A binder that covers both greasy and charged side chains has two chemical tasks: it must shield the nonpolar surface from water, and it must compensate the polar groups for the water they lose. The site considered here, on a bacterial polyketide cyclase, posed both. Its helices carried Leu40, Trp52 and Leu56 alongside the acidic Glu48, Asp51 and Asp55, with loops and strands nearby. All structures and binding effects described here were predicted by computation, and none was measured.

The target sequence was: MSIFEIAEHFFKACESGEGWDGCAKYCIPDATFSAEASGLDALGTLKEYADWMGDLYDNVSSASYKIKGFAADETRDTVLAYAVFSATPKNKEKTFSTNYVYSIEFNGEQIIHVTKIWNDGYKIWND

The starting binder was a nanobody, numbered here sequentially along its chain: EVQLVESGGGVVQPGGSLRLSCVASRIISSKRVMAWYRQTPGNQRDWLATIVSSDRTVYADSVKGRFTVSRDNAKNTVYLQMNSLRPEDTALYYCRDGLFDYWGQGTLVTVSS

In the starting model, the binder's Arg32 and Arg56 formed salt bridges with the target's Asp55 and Glu48, while its Val33, Leu99 and Phe100 supplied nonpolar contacts. Each mutant was made from the best design so far, called the parent, and compared with it.

With S54G, in CDR2, predicted binding went up. Ser54 had donated or accepted a hydrogen bond at the target's Glu48, whereas glycine made no steady contact. Elsewhere, the binder's Arg32 and Arg96 gained hydrogen bonds to the target's Asn59 and Ser38, although some packing against Asp55 and Ala42 was lost. Glycine's backbone freedom may have let the binder settle differently. This mutant became the parent.

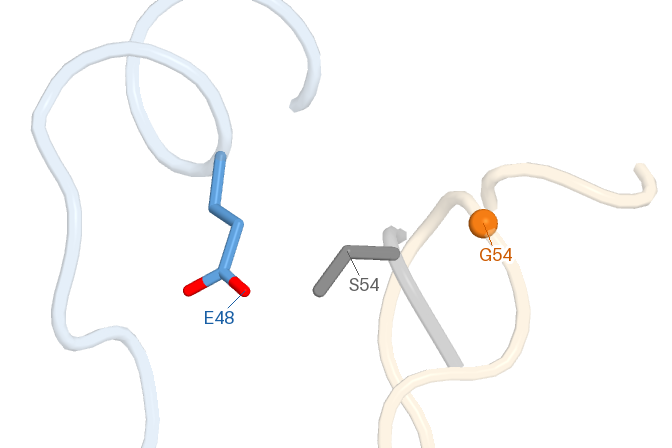
S54G is shown near the target's Glu48, with the old side chain gray, the new one orange and target residues blue, as in all the close-ups. Here and below, any dashes link polar atoms that lie close in one sampled model; some don't hold up in repeat predictions, and the text doesn't count them.

Against the target, the L99I form was predicted to perform worse than the parent. Leu99, in CDR3, lay against the target's Trp52, Asp55, Leu56 and Asn59, and isoleucine no longer reached Asn59. The two side chains are isomers, but isoleucine branches closer to the backbone, so shape probably mattered here.

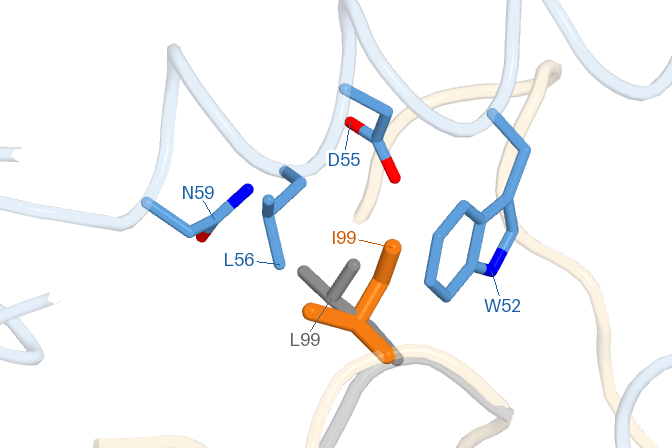
L99I is shown with the target's Trp52, Asp55, Leu56 and Asn59.

F100Y yielded a binder with a weaker predicted grip than the parent's. Phe100, also in CDR3, touched the target's Leu56, Asn59, Val60, Pro89 and Trp125. Tyrosine formed hydrogen bonds with Asn59 but gave up Leu56, Val60 and Pro89, and the bond from the binder's Arg96 to Ser38 disappeared. The new polar contacts apparently did not repay the lost nonpolar ones.

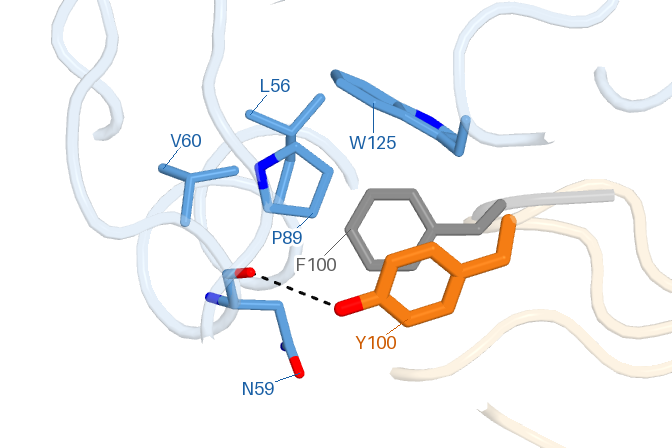
F100Y is shown with the target's Leu56, Asn59, Val60, Pro89 and Trp125.

When G98V was introduced into CDR3, computed binding rose. Gly98 had used its backbone to hydrogen-bond to the target's Trp52. Valine lost that bond but rested against Gly39 and Leu40, and the binder's Ser29 gained a hydrogen bond to Asp55. A small hydrophobic side chain seemed to cover surface that glycine had left bare. The substitution was carried forward.

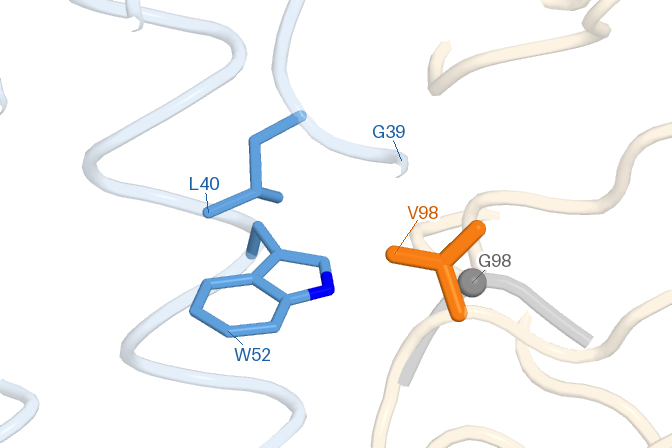
G98V is shown with the target's Gly39, Leu40 and Trp52.

The R56L form fared far worse than the parent in the prediction. Arg56, in CDR2, had paired with the target's Glu48 and hydrogen-bonded to the backbone of Ala42. A leucine side chain can do neither, and the mutant could not be placed reliably on the target. This suggested that the arginine helped fix the binder's orientation.

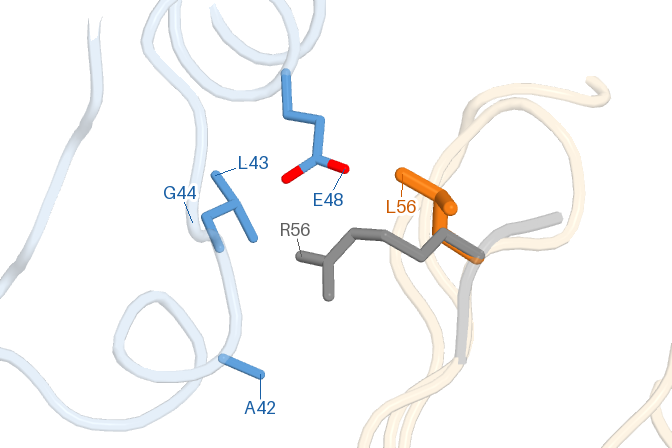
R56L is laid onto the earlier design's pose, beside the target's Ala42, Leu43, Gly44 and Glu48.

R56K/L99Y gave a binder expected to hold the target far less firmly, again without a trustworthy bound arrangement. Lysine kept the charge at binder position 56 but lacked arginine's broad hydrogen-bonding group, while tyrosine brought a large ring to where Leu99 had met the target's Trp52 and Leu56. Either could have been responsible.

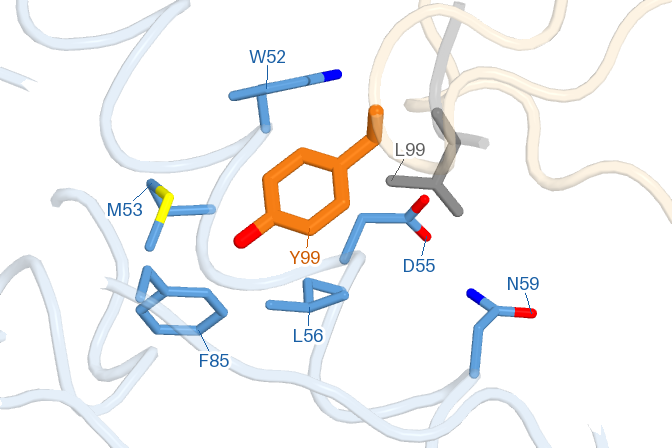
L99Y is shown with the target's Trp52, Met53, Asp55, Leu56, Asn59 and Phe85.

With F100Q, predicted binding fell sharply. In this parent, Phe100 lay against the target's Asn59, Val60, Pro89 and Trp125, whereas glutamine only grazed Asn59, Trp125 and Asn126. The binder's Ser29 also lost Asp55, and its Val98 lost Leu40. A flexible amide was evidently a poor replacement for a flat hydrophobic ring.

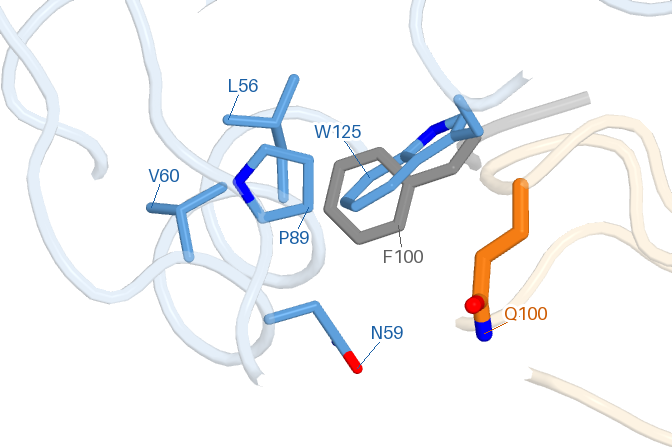
F100Q is shown with the target's Leu56, Asn59, Val60, Pro89 and Trp125.

The K31R form, altered in CDR1, was computed to perform on a par with the parent. Both side chains lay along the target's Asp51 and Asp55, and arginine added a salt bridge to Asp58. Such pairs often gain little when water competes for both charges, which may have applied here. Lys31 was retained.

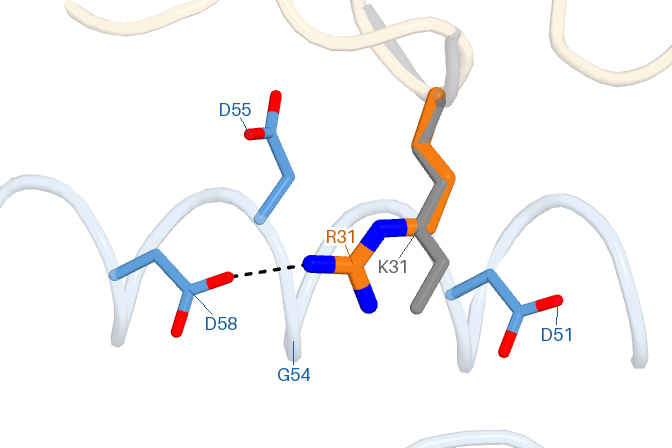
K31R is shown with the target's Asp51, Gly54, Asp55 and Asp58.

V98N produced a binder whose modelled grip was weaker than the parent's. Asparagine stayed against the target's Gly39 and hydrogen-bonded to its backbone, but lost valine's contact with Leu40. The bond between the binder's Ser29 and Asp55 went too. Together with the glycine result, this pointed to a preference for nonpolar contact with Leu40.

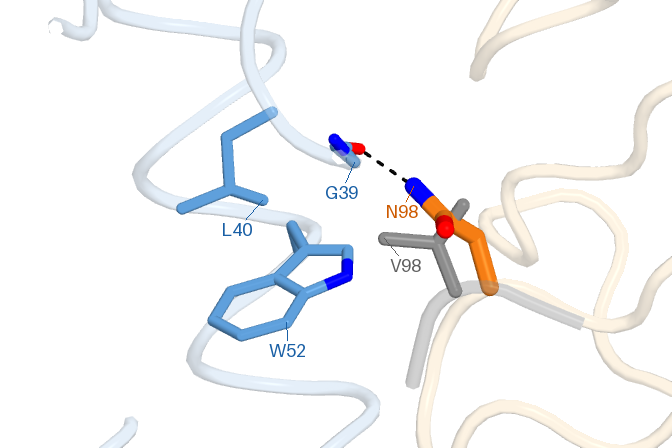
V98N is shown with the target's Gly39, Leu40 and Trp52.

On introducing F100W, expected binding went down. Tryptophan kept the phenylalanine's partners on the target and added Leu56, so the contacts did not explain the decline. The larger ring may have been harder to accommodate.

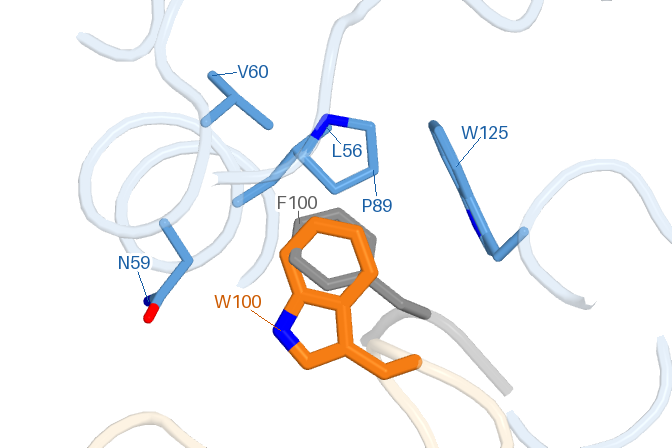
F100W is shown with the target's Leu56, Asn59, Val60, Pro89 and Trp125.

Against the target, the V33A form was predicted to do far worse than the parent. Val33, in CDR1, sat against the target's Trp52, which alanine scarcely reached, and the binder's Lys31 lost contact with Asp55. Removing two methyl groups probably left a gap beside the indole ring.

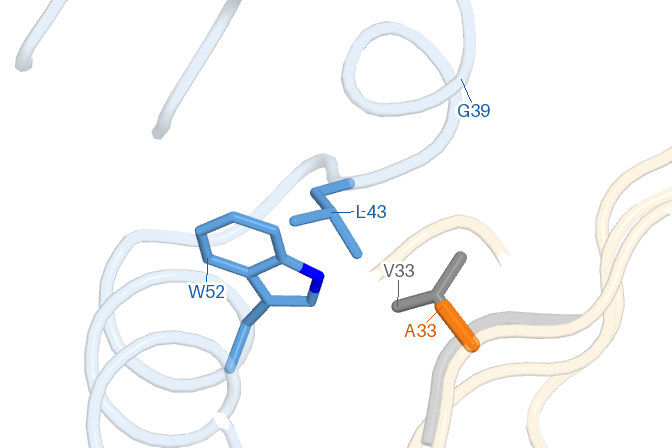
V33A is shown with the target's Gly39, Leu43 and Trp52.

L99V yielded a binder predicted to grip far less firmly. Of leucine's partners on the target, valine kept only Leu56, losing Trp52, Asp55 and Asn59. Like isoleucine it branches near the backbone, and its shorter reach plausibly made the loss more severe.

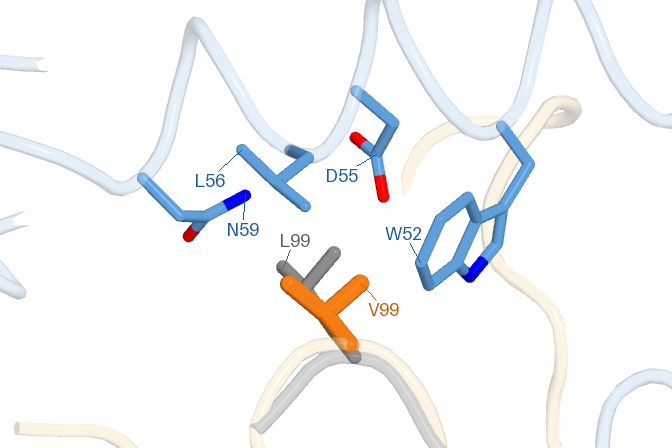
L99V is shown with the target's Trp52, Asp55, Leu56 and Asn59.

With V58S, in CDR2, computed binding stayed about level. Valine had only brushed the target's Ala42, whereas serine hydrogen-bonded to Glu48 in a shifted pose. The binder's Tyr37 now engaged Asp41, and its Lys31 traded Asp51 and Asp55 for a salt bridge with Asp58, while Ser29 lost its bond to Asp55. Gains and losses seemed to cancel, and the parent was kept.

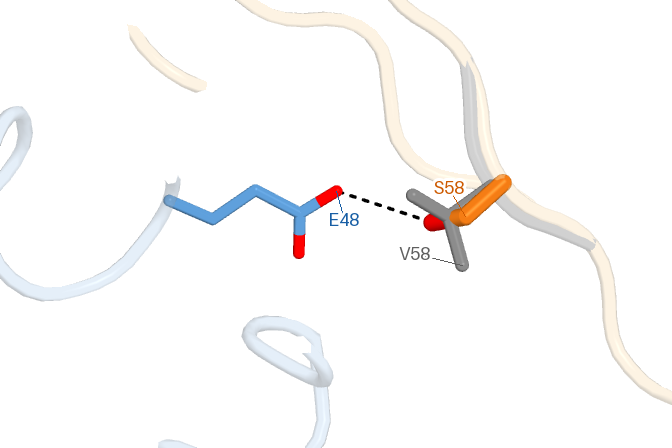
V58S is shown near the target's Glu48, with the old binder laid onto the new pose.

The V33I/L99S form outperformed the parent in the prediction. Ile33 kept the contact with the target's Trp52 and extended to Leu43. Ser99 gave up leucine's broad packing for a hydrogen bond to Trp52. The binder's Phe100 exchanged Asn59 for Ala87, and its Glu1 formed a backbone hydrogen bond with Lys90. Neither substitution was tested alone, so the credit belonged to the pair, but a large hydrophobic residue at 99 was evidently dispensable in this setting. Both were carried forward.

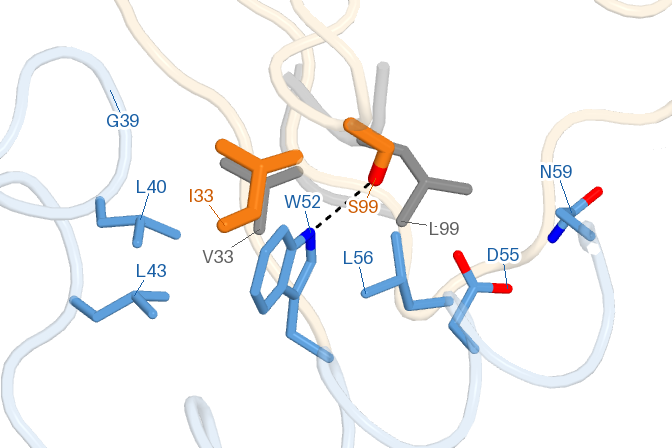
V33I/L99S is shown with the target's Gly39, Leu40, Leu43, Trp52, Asp55, Leu56 and Asn59.

V52I/F100K gave a far weaker predicted grip, and no dependable model of the complex emerged. Val52, in CDR2, had touched the target's Leu43, while Phe100 now lay among Leu56, Val60, Ala87, Pro89 and Phe96. Placing a charge in that hydrophobic patch was likely costly, although the extra bulk at binder position 52 could also have contributed.

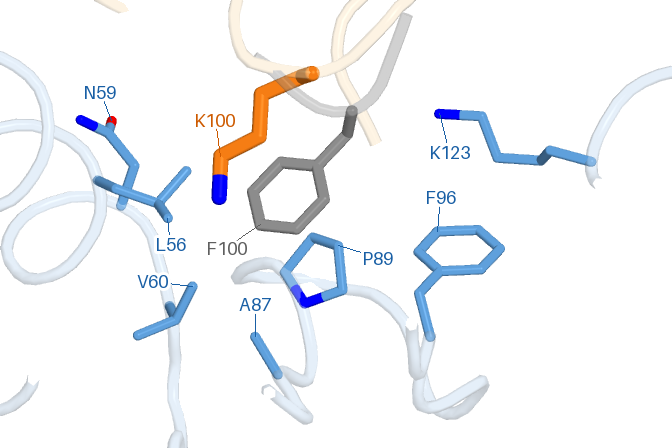
F100K is laid onto the earlier design's pose, among the target's Leu56, Asn59, Val60, Ala87, Pro89, Phe96 and Lys123.

With I28L, in CDR1, predicted binding went up. Neither side chain touched the target steadily, so the effect was presumably indirect, perhaps through the shape of the loop. The binder's Arg26 gained a hydrogen bond to the backbone of the target's Lys90 as Glu1 lost its own, and Arg32 regained packing against Asp55. This mutant became the parent.

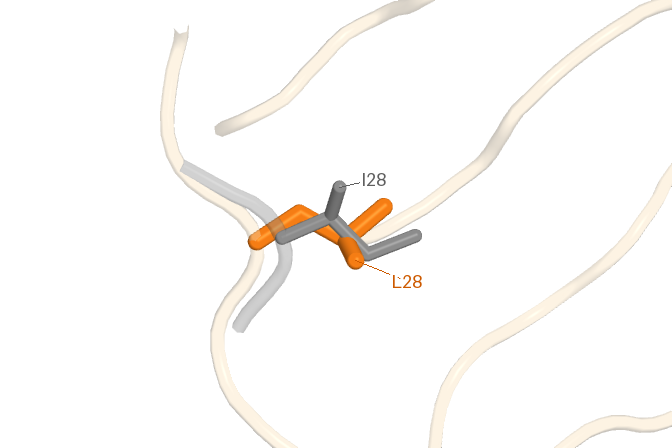
I28L is shown with no target residue close enough to be drawn.

The I33L form was computed to perform worse than the parent. Leucine kept the target's Leu43 and Trp52 and added Leu40. However, the binder's Arg26 and Arg32 lost packing against Lys90 and Asp55, and its Phe100 traded Ala87 for Asn59. The different branching may have improved local reach at the expense of the fit elsewhere.

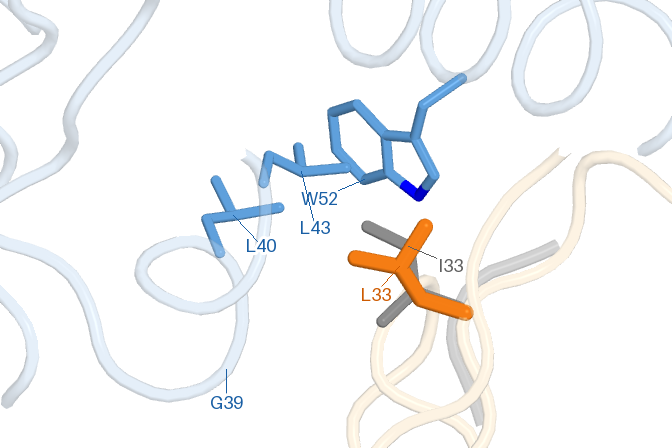
I33L is shown with the target's Gly39, Leu40, Leu43 and Trp52.

F100V/Y102L yielded a binder expected to grip far less firmly. Phe100 had covered the target's Leu56, Val60, Ala87 and Pro89, while Tyr102, also in CDR3, only skimmed Pro89 and Lys92. Neither replacement made steady contact. The binder's Arg26 lost its hydrogen bond and sat near the like charge of Lys90, and new packing by Val58 and Ser99 did not compensate. Losing the phenylalanine was the likelier cause, though the pair could not be separated.

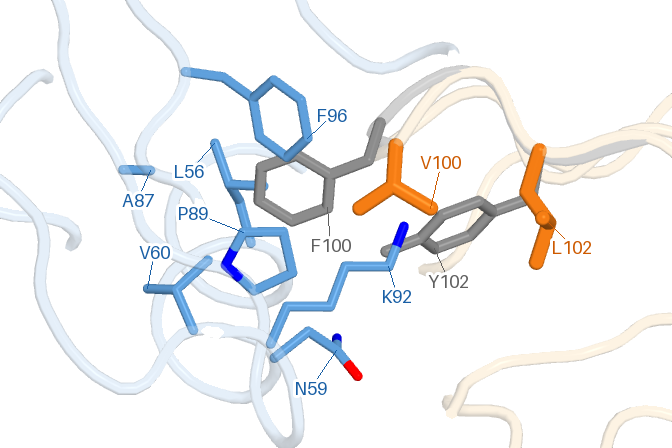
F100V/Y102L is shown with the target's Leu56, Asn59, Val60, Ala87, Pro89, Lys92 and Phe96.

The best design overall carried I28L/V33I/S54G/G98V/L99S. It was predicted to bind far better than the starting nanobody, with a confidently modelled interface.

Its sequence was: EVQLVESGGGVVQPGGSLRLSCVASRILSSKRIMAWYRQTPGNQRDWLATIVSGDRTVYADSVKGRFTVSRDNAKNTVYLQMNSLRPEDTALYYCRDVSFDYWGQGTLVTVSS

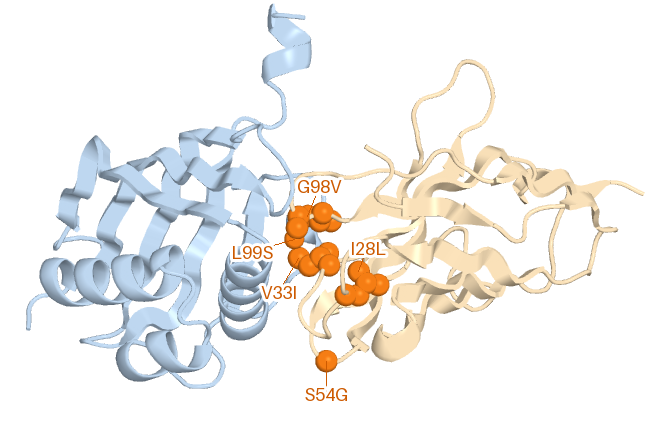
The whole final complex is shown with the target pale blue, the binder pale orange and the side chains that differ from the start as orange spheres.

For this target, the predictions favored well-fitted nonpolar contacts supported by polar anchors. The binder's position 100 was best served by phenylalanine against the target's Leu56, Val60, Ala87 and Pro89. Position 98 favored valine against Gly39 and Leu40. Position 33 favored a branched hydrophobic side chain at Trp52, best as isoleucine paired with a hydrogen-bonding serine at 99. Arg56 anchored the binder at Glu48 and the Ala42 backbone, while Ser29, Lys31 and Arg32 met the acidic helix around Asp55, and Arg96 and Arg26 bonded to Ser38 and Lys90. Glycine at 54 and leucine at 28 helped without steady contacts of their own.

The predictions argued against replacing Arg56, putting polar or larger side chains at 100, using asparagine at 98, shrinking position 33 or switching it to leucine, and placing valine or isoleucine at 99. An added hydrogen bond or salt bridge was not in itself enough to improve predicted binding, particularly when it came at the cost of nonpolar contact.